Student: The site on this DUF523 domain-containing protein from Bacillota mixes greasy side chains with charged groups and loop backbone. How does a 71-residue minibinder cover the first while satisfying the rest?

The target: MLSVCSSETNRFCKLPASAAKQPLAGESVTPSRSDREGASIVVSACLADIACRYDGQPKTNAEALRLVREKKAIALCPELMAGFPAPRPPAEIRGGDGFDVLDGGAKVYNKNGEDITDGFLRGAQKLLNFILENGITEVWLKDKSPSCGVTEIYDGSFAGNVVCGCGVTCALLKRNGIKVVEIP

The starting binder: MTKEEIKERVLELGKESKLDDLLFFGNQMAFQNYLTKIYNPSKEEIEIGRFIMDVYLDIVSEMIKEWRKEQ

The two are predicted to dock like this:
């Protein structure tokens, strides 16, 4: 699963080698007994066999599902947390990536042309609040989602064009020092 | 359904769910999808869905506390 983020050919994709070697993973020092405190991980719900994606399908990841069944992870979907249904019209960020949405420079549109930015921001904030209130230490996110994309997102044209960048939820979590794990 | 009836239903499902919490979360999704698909949701129905998610998150927070006591 190689990233399509080539810094030299895509102005939206910056991946300096030195920055990639120093992750934003905060200084949250956890004891060596991983998972000892019960549920300490959030996984995007689609990874845990929940049909919460825009197309009404899951993208089940066997490890994420196992963690939920073992009470080591909680499955949540920031778009459902915003009140969006599943299925729903697909959405893409227009004008940048998730960081630009947080800063007011980009917006999220669905394919019907509706501006649904406020919903995405609300869902991301709800997830962050849950994470902080419950001592969650890392979050597993599905790639390419306008909410959860970690290294890649669609470019807002609804034409299948992929660019480097992250979704709104991913950006908010990273800004708050939350460890994010990408699941392709 | 009233907000109070929704809250009671979500709490009941949360307390009686099996320890595989995928079923509990999936039930919340199925209920939310019922509101949105069958009724062409009004603004009020969308707000009820947001309220359901808030109640669900409170329940899950309590479940996490209980799971941590048992670990």
């Amino acid at each position: 699963m190689l990233s399509v983020c080539s810094s030299e050919t895509n102005r939206f994709c910056k991946l300096p080698a030195s920055a990639a070697k120093q992750p934003l993973a905060g200084e949250s020092v956890t004891p060596s007994r991983s998972d000892r405190e019960g549920a300490s991980i959030v996984v995007s719900a689609c990874l845990a066999d929940i049909a919460c994606r825009y197309d009404g399908q899951p993208k089940t990841n066997a490890e994420a599902l196992r963690l939920v069944r073992e009470k080591k992870a909680i499955a949540l979907c920031p778009e459902l947390m915003a009140g969006f249904p599943a299925p729903r019209p697909p959405a893409e960020i227009r004008g940048g990536d998730g960081f630009d949405v947080l800063d007011g420079g980009a917006k999220v549109y669905n394919k019907n042309g509706e501006d649904i930015t406020d919903g995405f921001l609300r869902g991301a904030q709800k997830l962050l609040n849950f994470i902080l209130e419950n001592g969650i230490t890392e979050v597993w996110l599905k790639d390419k989602s306008p909410s959860c994309g970690v290294t890649e997102i669609y470019d807002g044209s609804f034409a299948g064009n992929v660019v480097c960048g992250c979704g709104v939820t991913c950006a908010l979590l990273k800004r708050n020092g939350i460890k994010v794990v990408e699941i392709p | 359904m009233t907000k109070e009836e929704i809250k009671e239903r979500v709490l009941e499902l949360g307390k009686e769910s099996k320890l595989d919490d995928l079923l509990f979360f999936g039930n919340q999704m199925a209920f939310q999808n019922y509101l949105t698909k069958i009724y062409n949701p009004s603004k009020e129905e969308i707000e009820i869905g947001r309220f359901i998610m808030d109640v669900y998150l409170d329940i899950v927070s309590e479940m996490i506390k209980e799971w941590r006591k048992e670990q």

Tutor: Compare each mutant with the parent, the best design so far. All structures and outcomes here are computed, with no experimental confirmation. Edits are always in the binder.

Student: Should I expect Glu70Asp to leave binding intact, or change it?

Tutor: Leave it intact, by prediction. Glu70, on helix 3, only grazes target Lys71, so shortening it seems to sacrifice little. The parent stays.

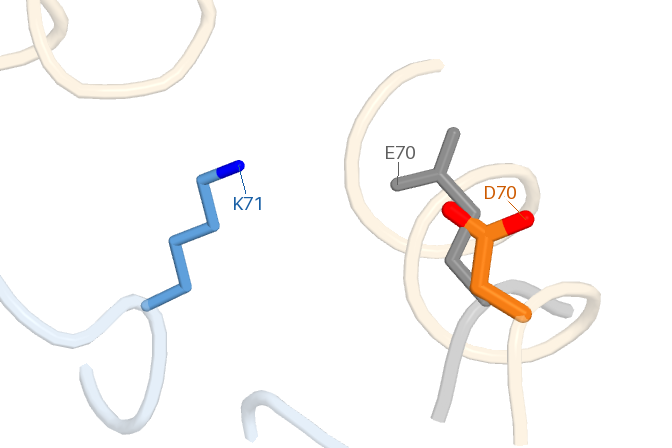
Glu70Asp beside target Lys71, with the old side chain gray, the new one orange and target residues blue. The close-ups each come from a single predicted structure, whose polar contacts are dashed; the discussion ignores those that don't recur across predictions.

Student: Claim: the Gln32Thr, Arg68Ser mutant and the parent bind about equally. True or false?

Tutor: False; it is predicted to bind worse, with no reliable placement. Gln32 on helix 2 has no steady contact, while Arg68 on helix 3 hydrogen-bonds to the backbone of target Ala39 and Asn134. Serine probably cannot span that distance, though neither edit is isolated.

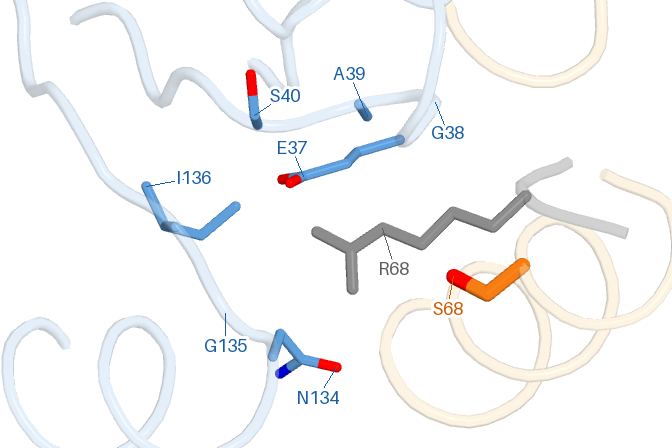
Arg68Ser with target Gly38, Ala39 and Asn134.

Student: For Thr36Ser, which way does binding move, if at all?

Tutor: Neither way, as modelled. Neither residue engages the target steadily from this loop position, although the pose shifts.

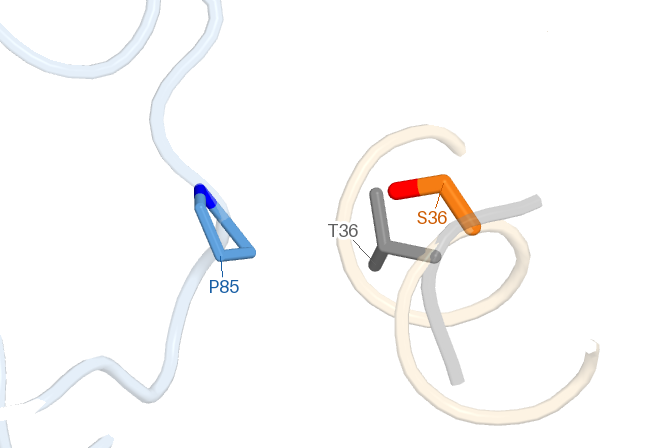
Thr36Ser with target Pro85.

Student: Would Arg50Pro hurt how the binder sticks?

Tutor: No, no real effect is predicted. Helix 3 loses a hydrogen bond to the backbone of target Ala82, but also sheds a positive charge near target Arg122. The pose shifts, bringing binder Gln28 and Met29 into contact, so gains may offset losses. Arg50 stays.

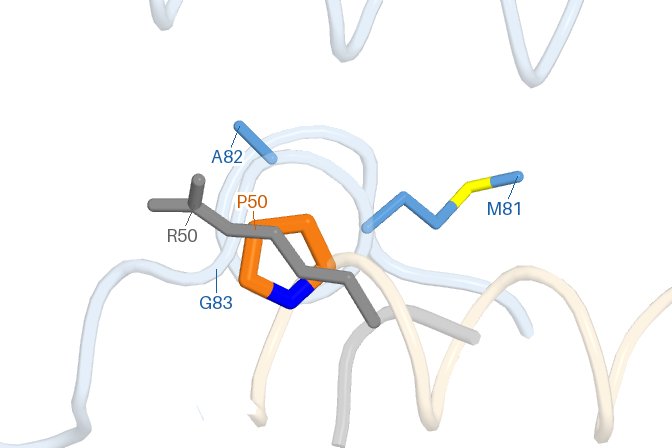
Arg50Pro with target Met81, Ala82 and Gly83, the old binder laid onto the new pose.

Student: What's the effect of Thr36Val?

Tutor: Neutral, as computed. Swapping hydroxyl for methyl shifts the pose but again gives this loop position no lasting contact.

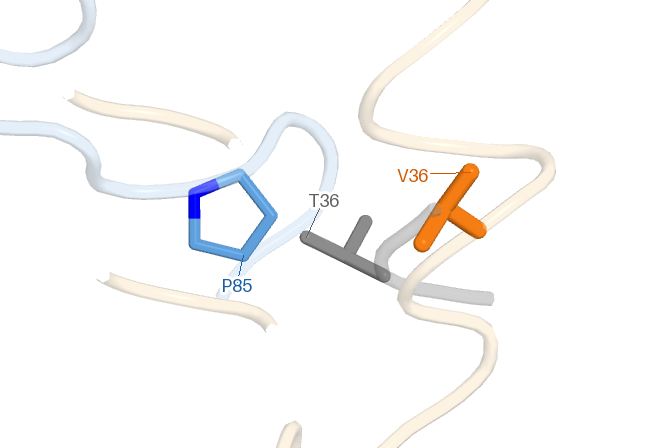
Thr36Val with target Pro85.

Student: Should I expect Leu57Trp with Val60Ile to change binding?

Tutor: Yes, much for the worse in the prediction, which finds no dependable pose. On helix 3, Leu57 nestles against target Leu76, Met81 and Phe130, and Val60 against target Ile74 and Phe130. Both replacements are hydrophobic but larger, suggesting overcrowding.

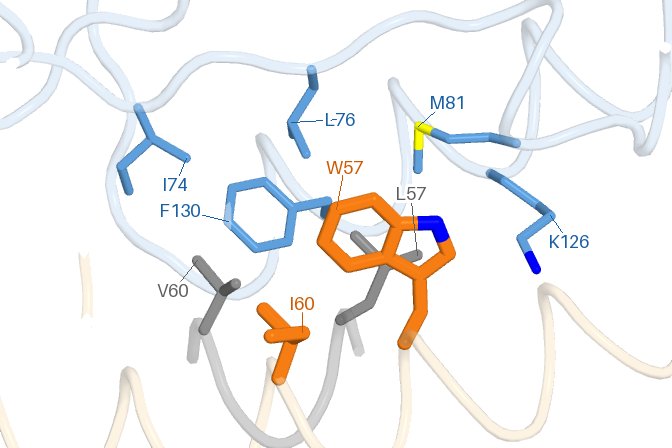
Leu57Trp and Val60Ile with target Ile74, Leu76, Met81 and Phe130.

Student: True or false: Asp54Pro with Leu57Asp binds about as well as the parent.

Tutor: False; predicted binding is far worse, and the placement uncertain. Proline removes Asp54's salt bridge to target Lys126 and may disturb helix 3, while aspartate brings charge to Leu57's greasy patch. Either could be responsible.

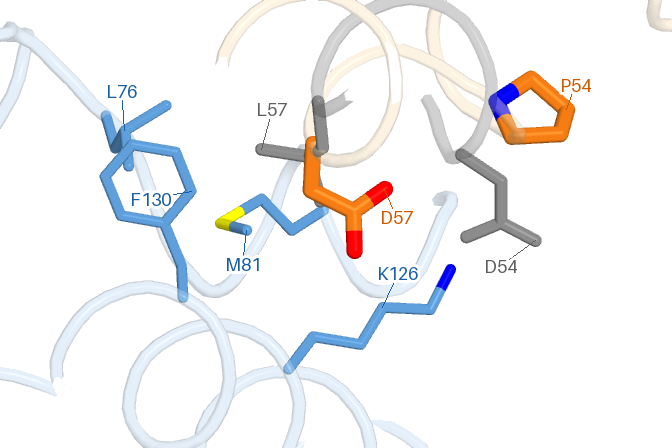
Asp54Pro and Leu57Asp with target Leu76, Met81, Lys126 and Phe130.

Student: For Ser61Ala, what is the direction of any change?

Tutor: Upward: predicted binding improves, and this becomes the parent. Ser61 on helix 3 hydrogen-bonds to target Asn134, whereas alanine just brushes that residue and target Phe130. Elsewhere, binder Glu70 gains a salt bridge to target Lys71, and binder Asp20 leaves target Arg69. Alanine's preference for helices may help; its own contacts don't explain the gain.

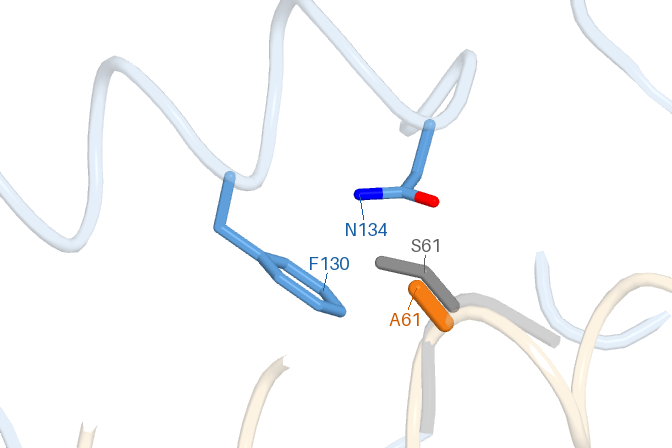
Ser61Ala with target Phe130 and Asn134.

Student: Would Tyr39Gln with Leu57Ala hurt?

Tutor: Yes, it's predicted to hurt badly. Loop residue Tyr39 lies along target Pro87, Arg88 and Pro89, while glutamine hardly reaches Pro87. Leu57 meets target Leu76, Met81, Lys126 and Phe130, while alanine only skims Phe130. Both edits strip away packing, so they may share the blame.

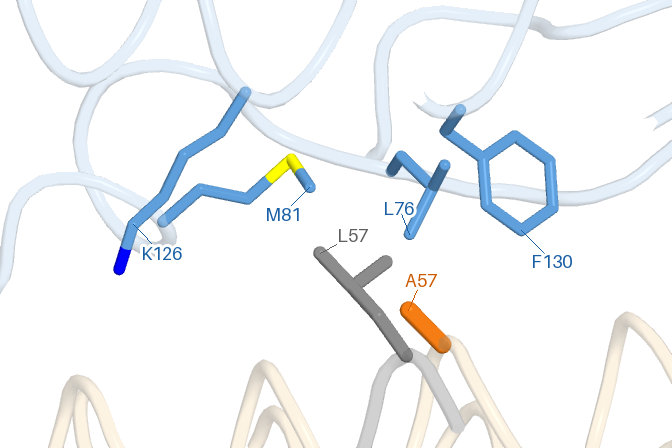
Leu57Ala with target Leu76, Met81, Lys126 and Phe130.

Student: What about Asp21Ala with Leu35Met?

Tutor: Negative, and strongly so in the prediction, with no trustworthy pose. On the parent's helix 2, Asp21 only brushes target Val68, Arg69 and Lys71, and Leu35 has no steady contact. Such sparse contacts leave the drop unexplained.

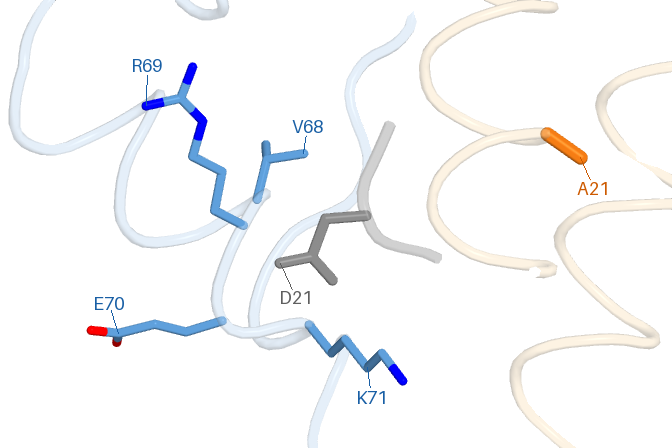
Asp21Ala with target Val68, Arg69 and Lys71, the mutant laid onto the earlier design's pose.

Student: Should Asp54Tyr leave binding intact, or change it?

Tutor: Change it, much for the worse, as modelled, leaving no convincing placement. A bulky neutral ring cannot replace the salt bridge to target Lys126. This lone edit suggests that aspartate's charge, its small size or both matter.

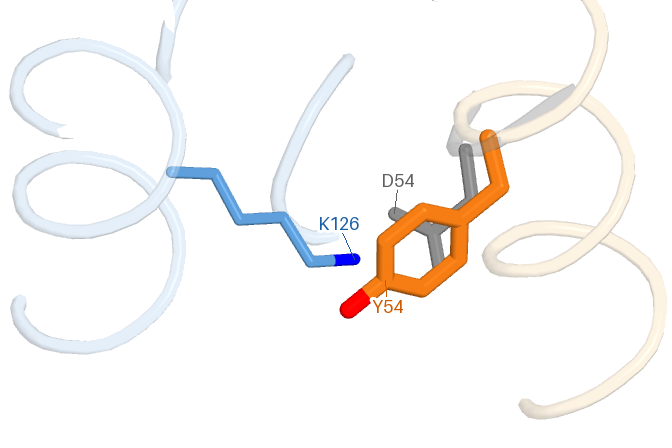
Asp54Tyr with target Lys126.

Student: Claim: Gly26Lys and the parent bind about equally. True or false?

Tutor: False; the mutant is predicted to bind far better and becomes the parent. Glycine has no steady contact, but lysine reaches from helix 2 to form a salt bridge with target Asp49 and rest against target Ile50. Its charged tip and hydrocarbon stem seem to suit those neighbours. Binder Asp21 also settles against target Val68 and Ile74 and hydrogen-bonds to the backbone of target Ala75, though binder Met53 leaves target Leu80.

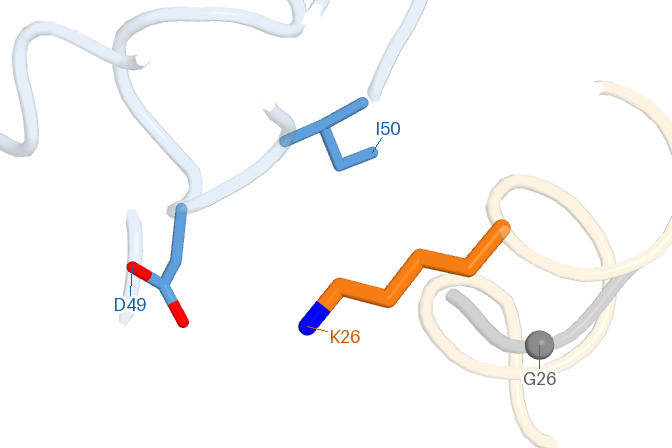
Gly26Lys with target Asp49 and Ile50.

Student: For Asp21Asn with Gly49Arg, which way does binding move, if at all?

Tutor: Upward, by prediction, and both edits carry forward. Asn21 keeps aspartate's contacts without the charge. On helix 3, Gly49 scarcely meets target Gly83, whereas arginine lies against target Gly83 and Pro85. Binder Met29 and Tyr39 lose some contact, and neither edit can take sole credit for the net gain.

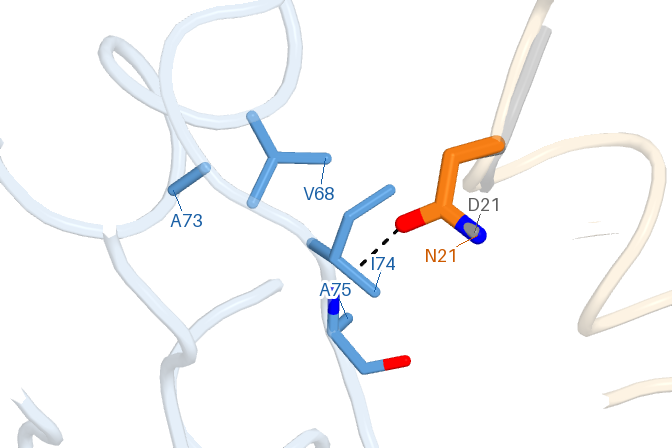
Asp21Asn with target Val68, Ile74 and Ala75.

Student: Would Phe25Met hurt?

Tutor: No, little effect is expected, and the parent stays. Phe25 on helix 2 touches target Ala45, Ile50, Ala75, Leu76 and Leu80; methionine keeps only Ile50. New packing by binder Met29 and Met53 may compensate.

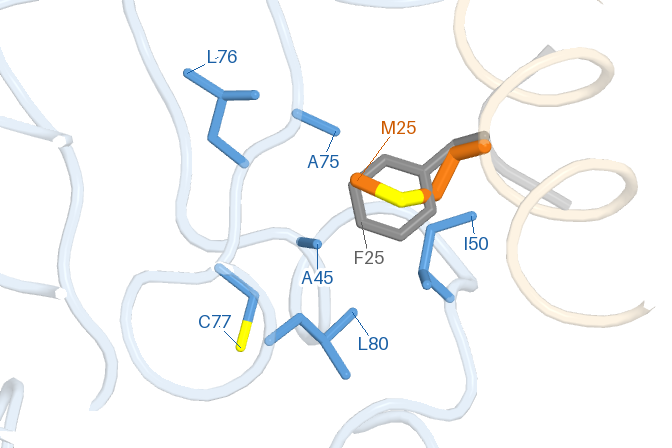
Phe25Met with target Ala45, Ile50, Ala75, Leu76 and Leu80.

Student: What's the effect of Asn21Val with Val60Leu?

Tutor: Negative, with a large predicted loss. Val21 loses asparagine's packing and cannot make its hydrogen bond to target Ala75, and nearby binder Leu22 and Phe25 lose contacts too. Leu60 keeps valine's partners and adds target Leu76. That points toward position 21, but the larger leucine could also be displacing helix 2.

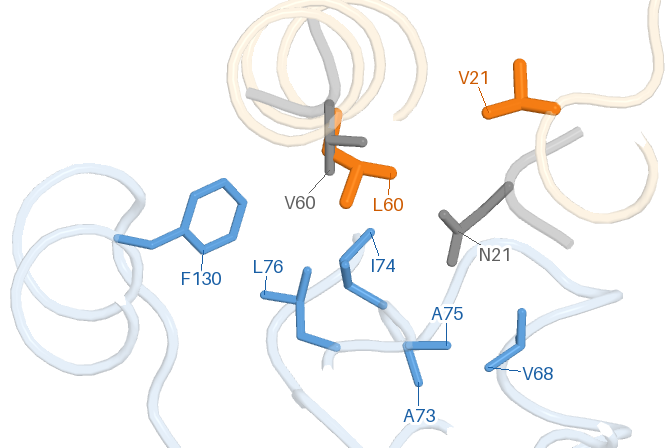
Asn21Val and Val60Leu with target Val68, Ile74, Ala75, Leu76 and Phe130.

Student: Should I expect Pro41Trp to leave binding intact, or change it?

Tutor: Change it, for the worse, as computed. Loop residue Pro41 sits against target Pro85; tryptophan finds no steady partner, and binder Ile38 loses target Pro87. New contacts from binder Tyr56 apparently don't repay the loop's losses.

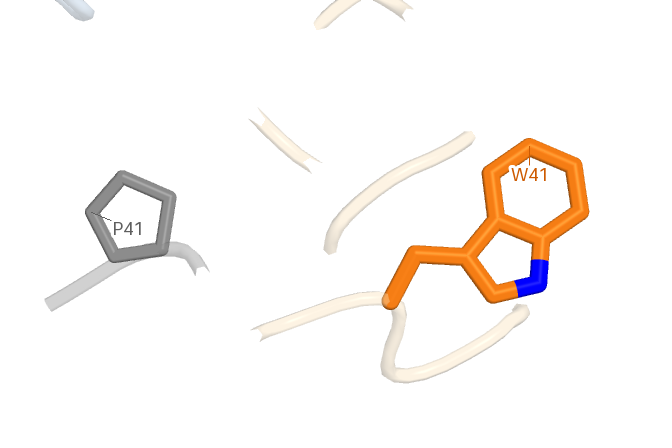
Pro41Trp, with the old binder laid onto the new pose.

Student: True or false: Gln71Glu and the parent bind about equally.

Tutor: True, by prediction, so the parent stays. The binder's terminal residue trades a hydrogen bond to the backbone of target Gly38 for simple contact, suggesting that bond contributes little.

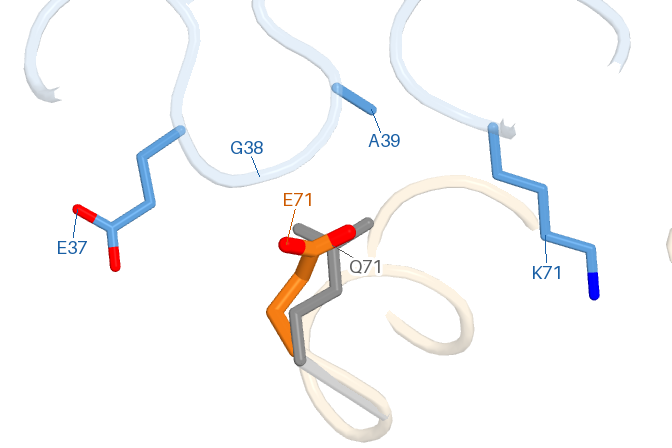
Gln71Glu with target Glu37, Gly38, Ala39 and Lys71.

Student: For Tyr39Phe, what is the direction of any change?

Tutor: Downward: predicted binding deteriorates. Without its hydroxyl, the ring loses target Pro87, and binder Ile38 and Pro41 lose their proline partners too. The hydroxyl may help position the loop, though the contacts don't show how.

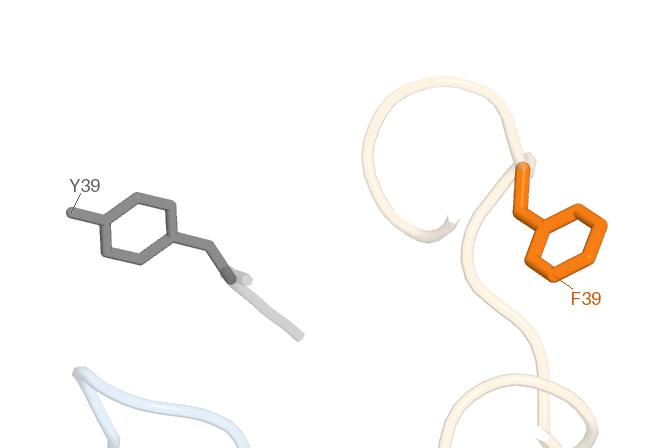
Tyr39Phe, with the old binder laid onto the new pose.

Student: Which design comes out best?

Tutor: The one carrying Asp21Asn, Gly26Lys, Gly49Arg and Ser61Ala. It is predicted to bind far better than the start, with a confidently modelled interface.

Its sequence: MTKEEIKERVLELGKESKLDNLLFFKNQMAFQNYLTKIYNPSKEEIEIRRFIMDVYLDIVAEMIKEWRKEQ

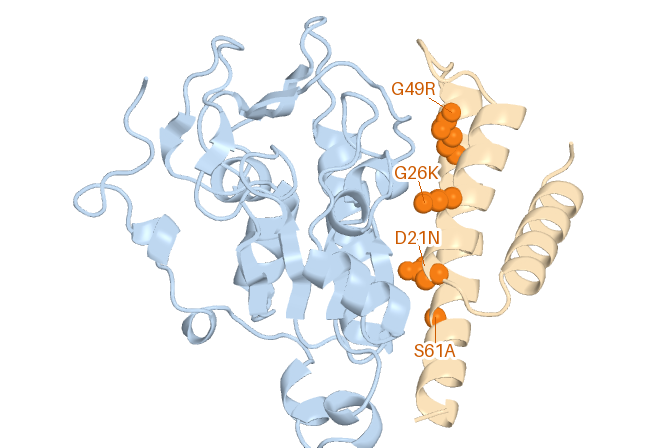
The final complex, with the target pale blue, the binder pale orange and side chains that differ from the start as orange spheres.

Student: So what does this target want from a binder?

Tutor: The predictions favor moderately sized hydrophobic residues, Leu57 and Val60, against target Ile74, Leu76, Met81 and Phe130, with binder Ile64 and Trp67 extending that face. Around it they favor matched charges: binder Asp54 for target Lys126, and binder Lys26 for target Asp49.

They also favor side chains that hydrogen-bond to target backbone, as Asn21 and Arg68 do, although that evidence, like that for Arg49, Leu57 and Val60, comes from paired edits. Alanine is preferred to serine at binder position 61, and Tyr39 and Pro41 suit the target's proline-rich loop.

The predictions argue against shrinking, charging or enlarging Leu57, replacing Asp54 with tyrosine or proline, making position 21 nonpolar, removing Tyr39's hydroxyl or putting tryptophan at 41. Binder positions 25, 36, 50, 70 and 71 tolerate the replacements tried, without a predicted gain.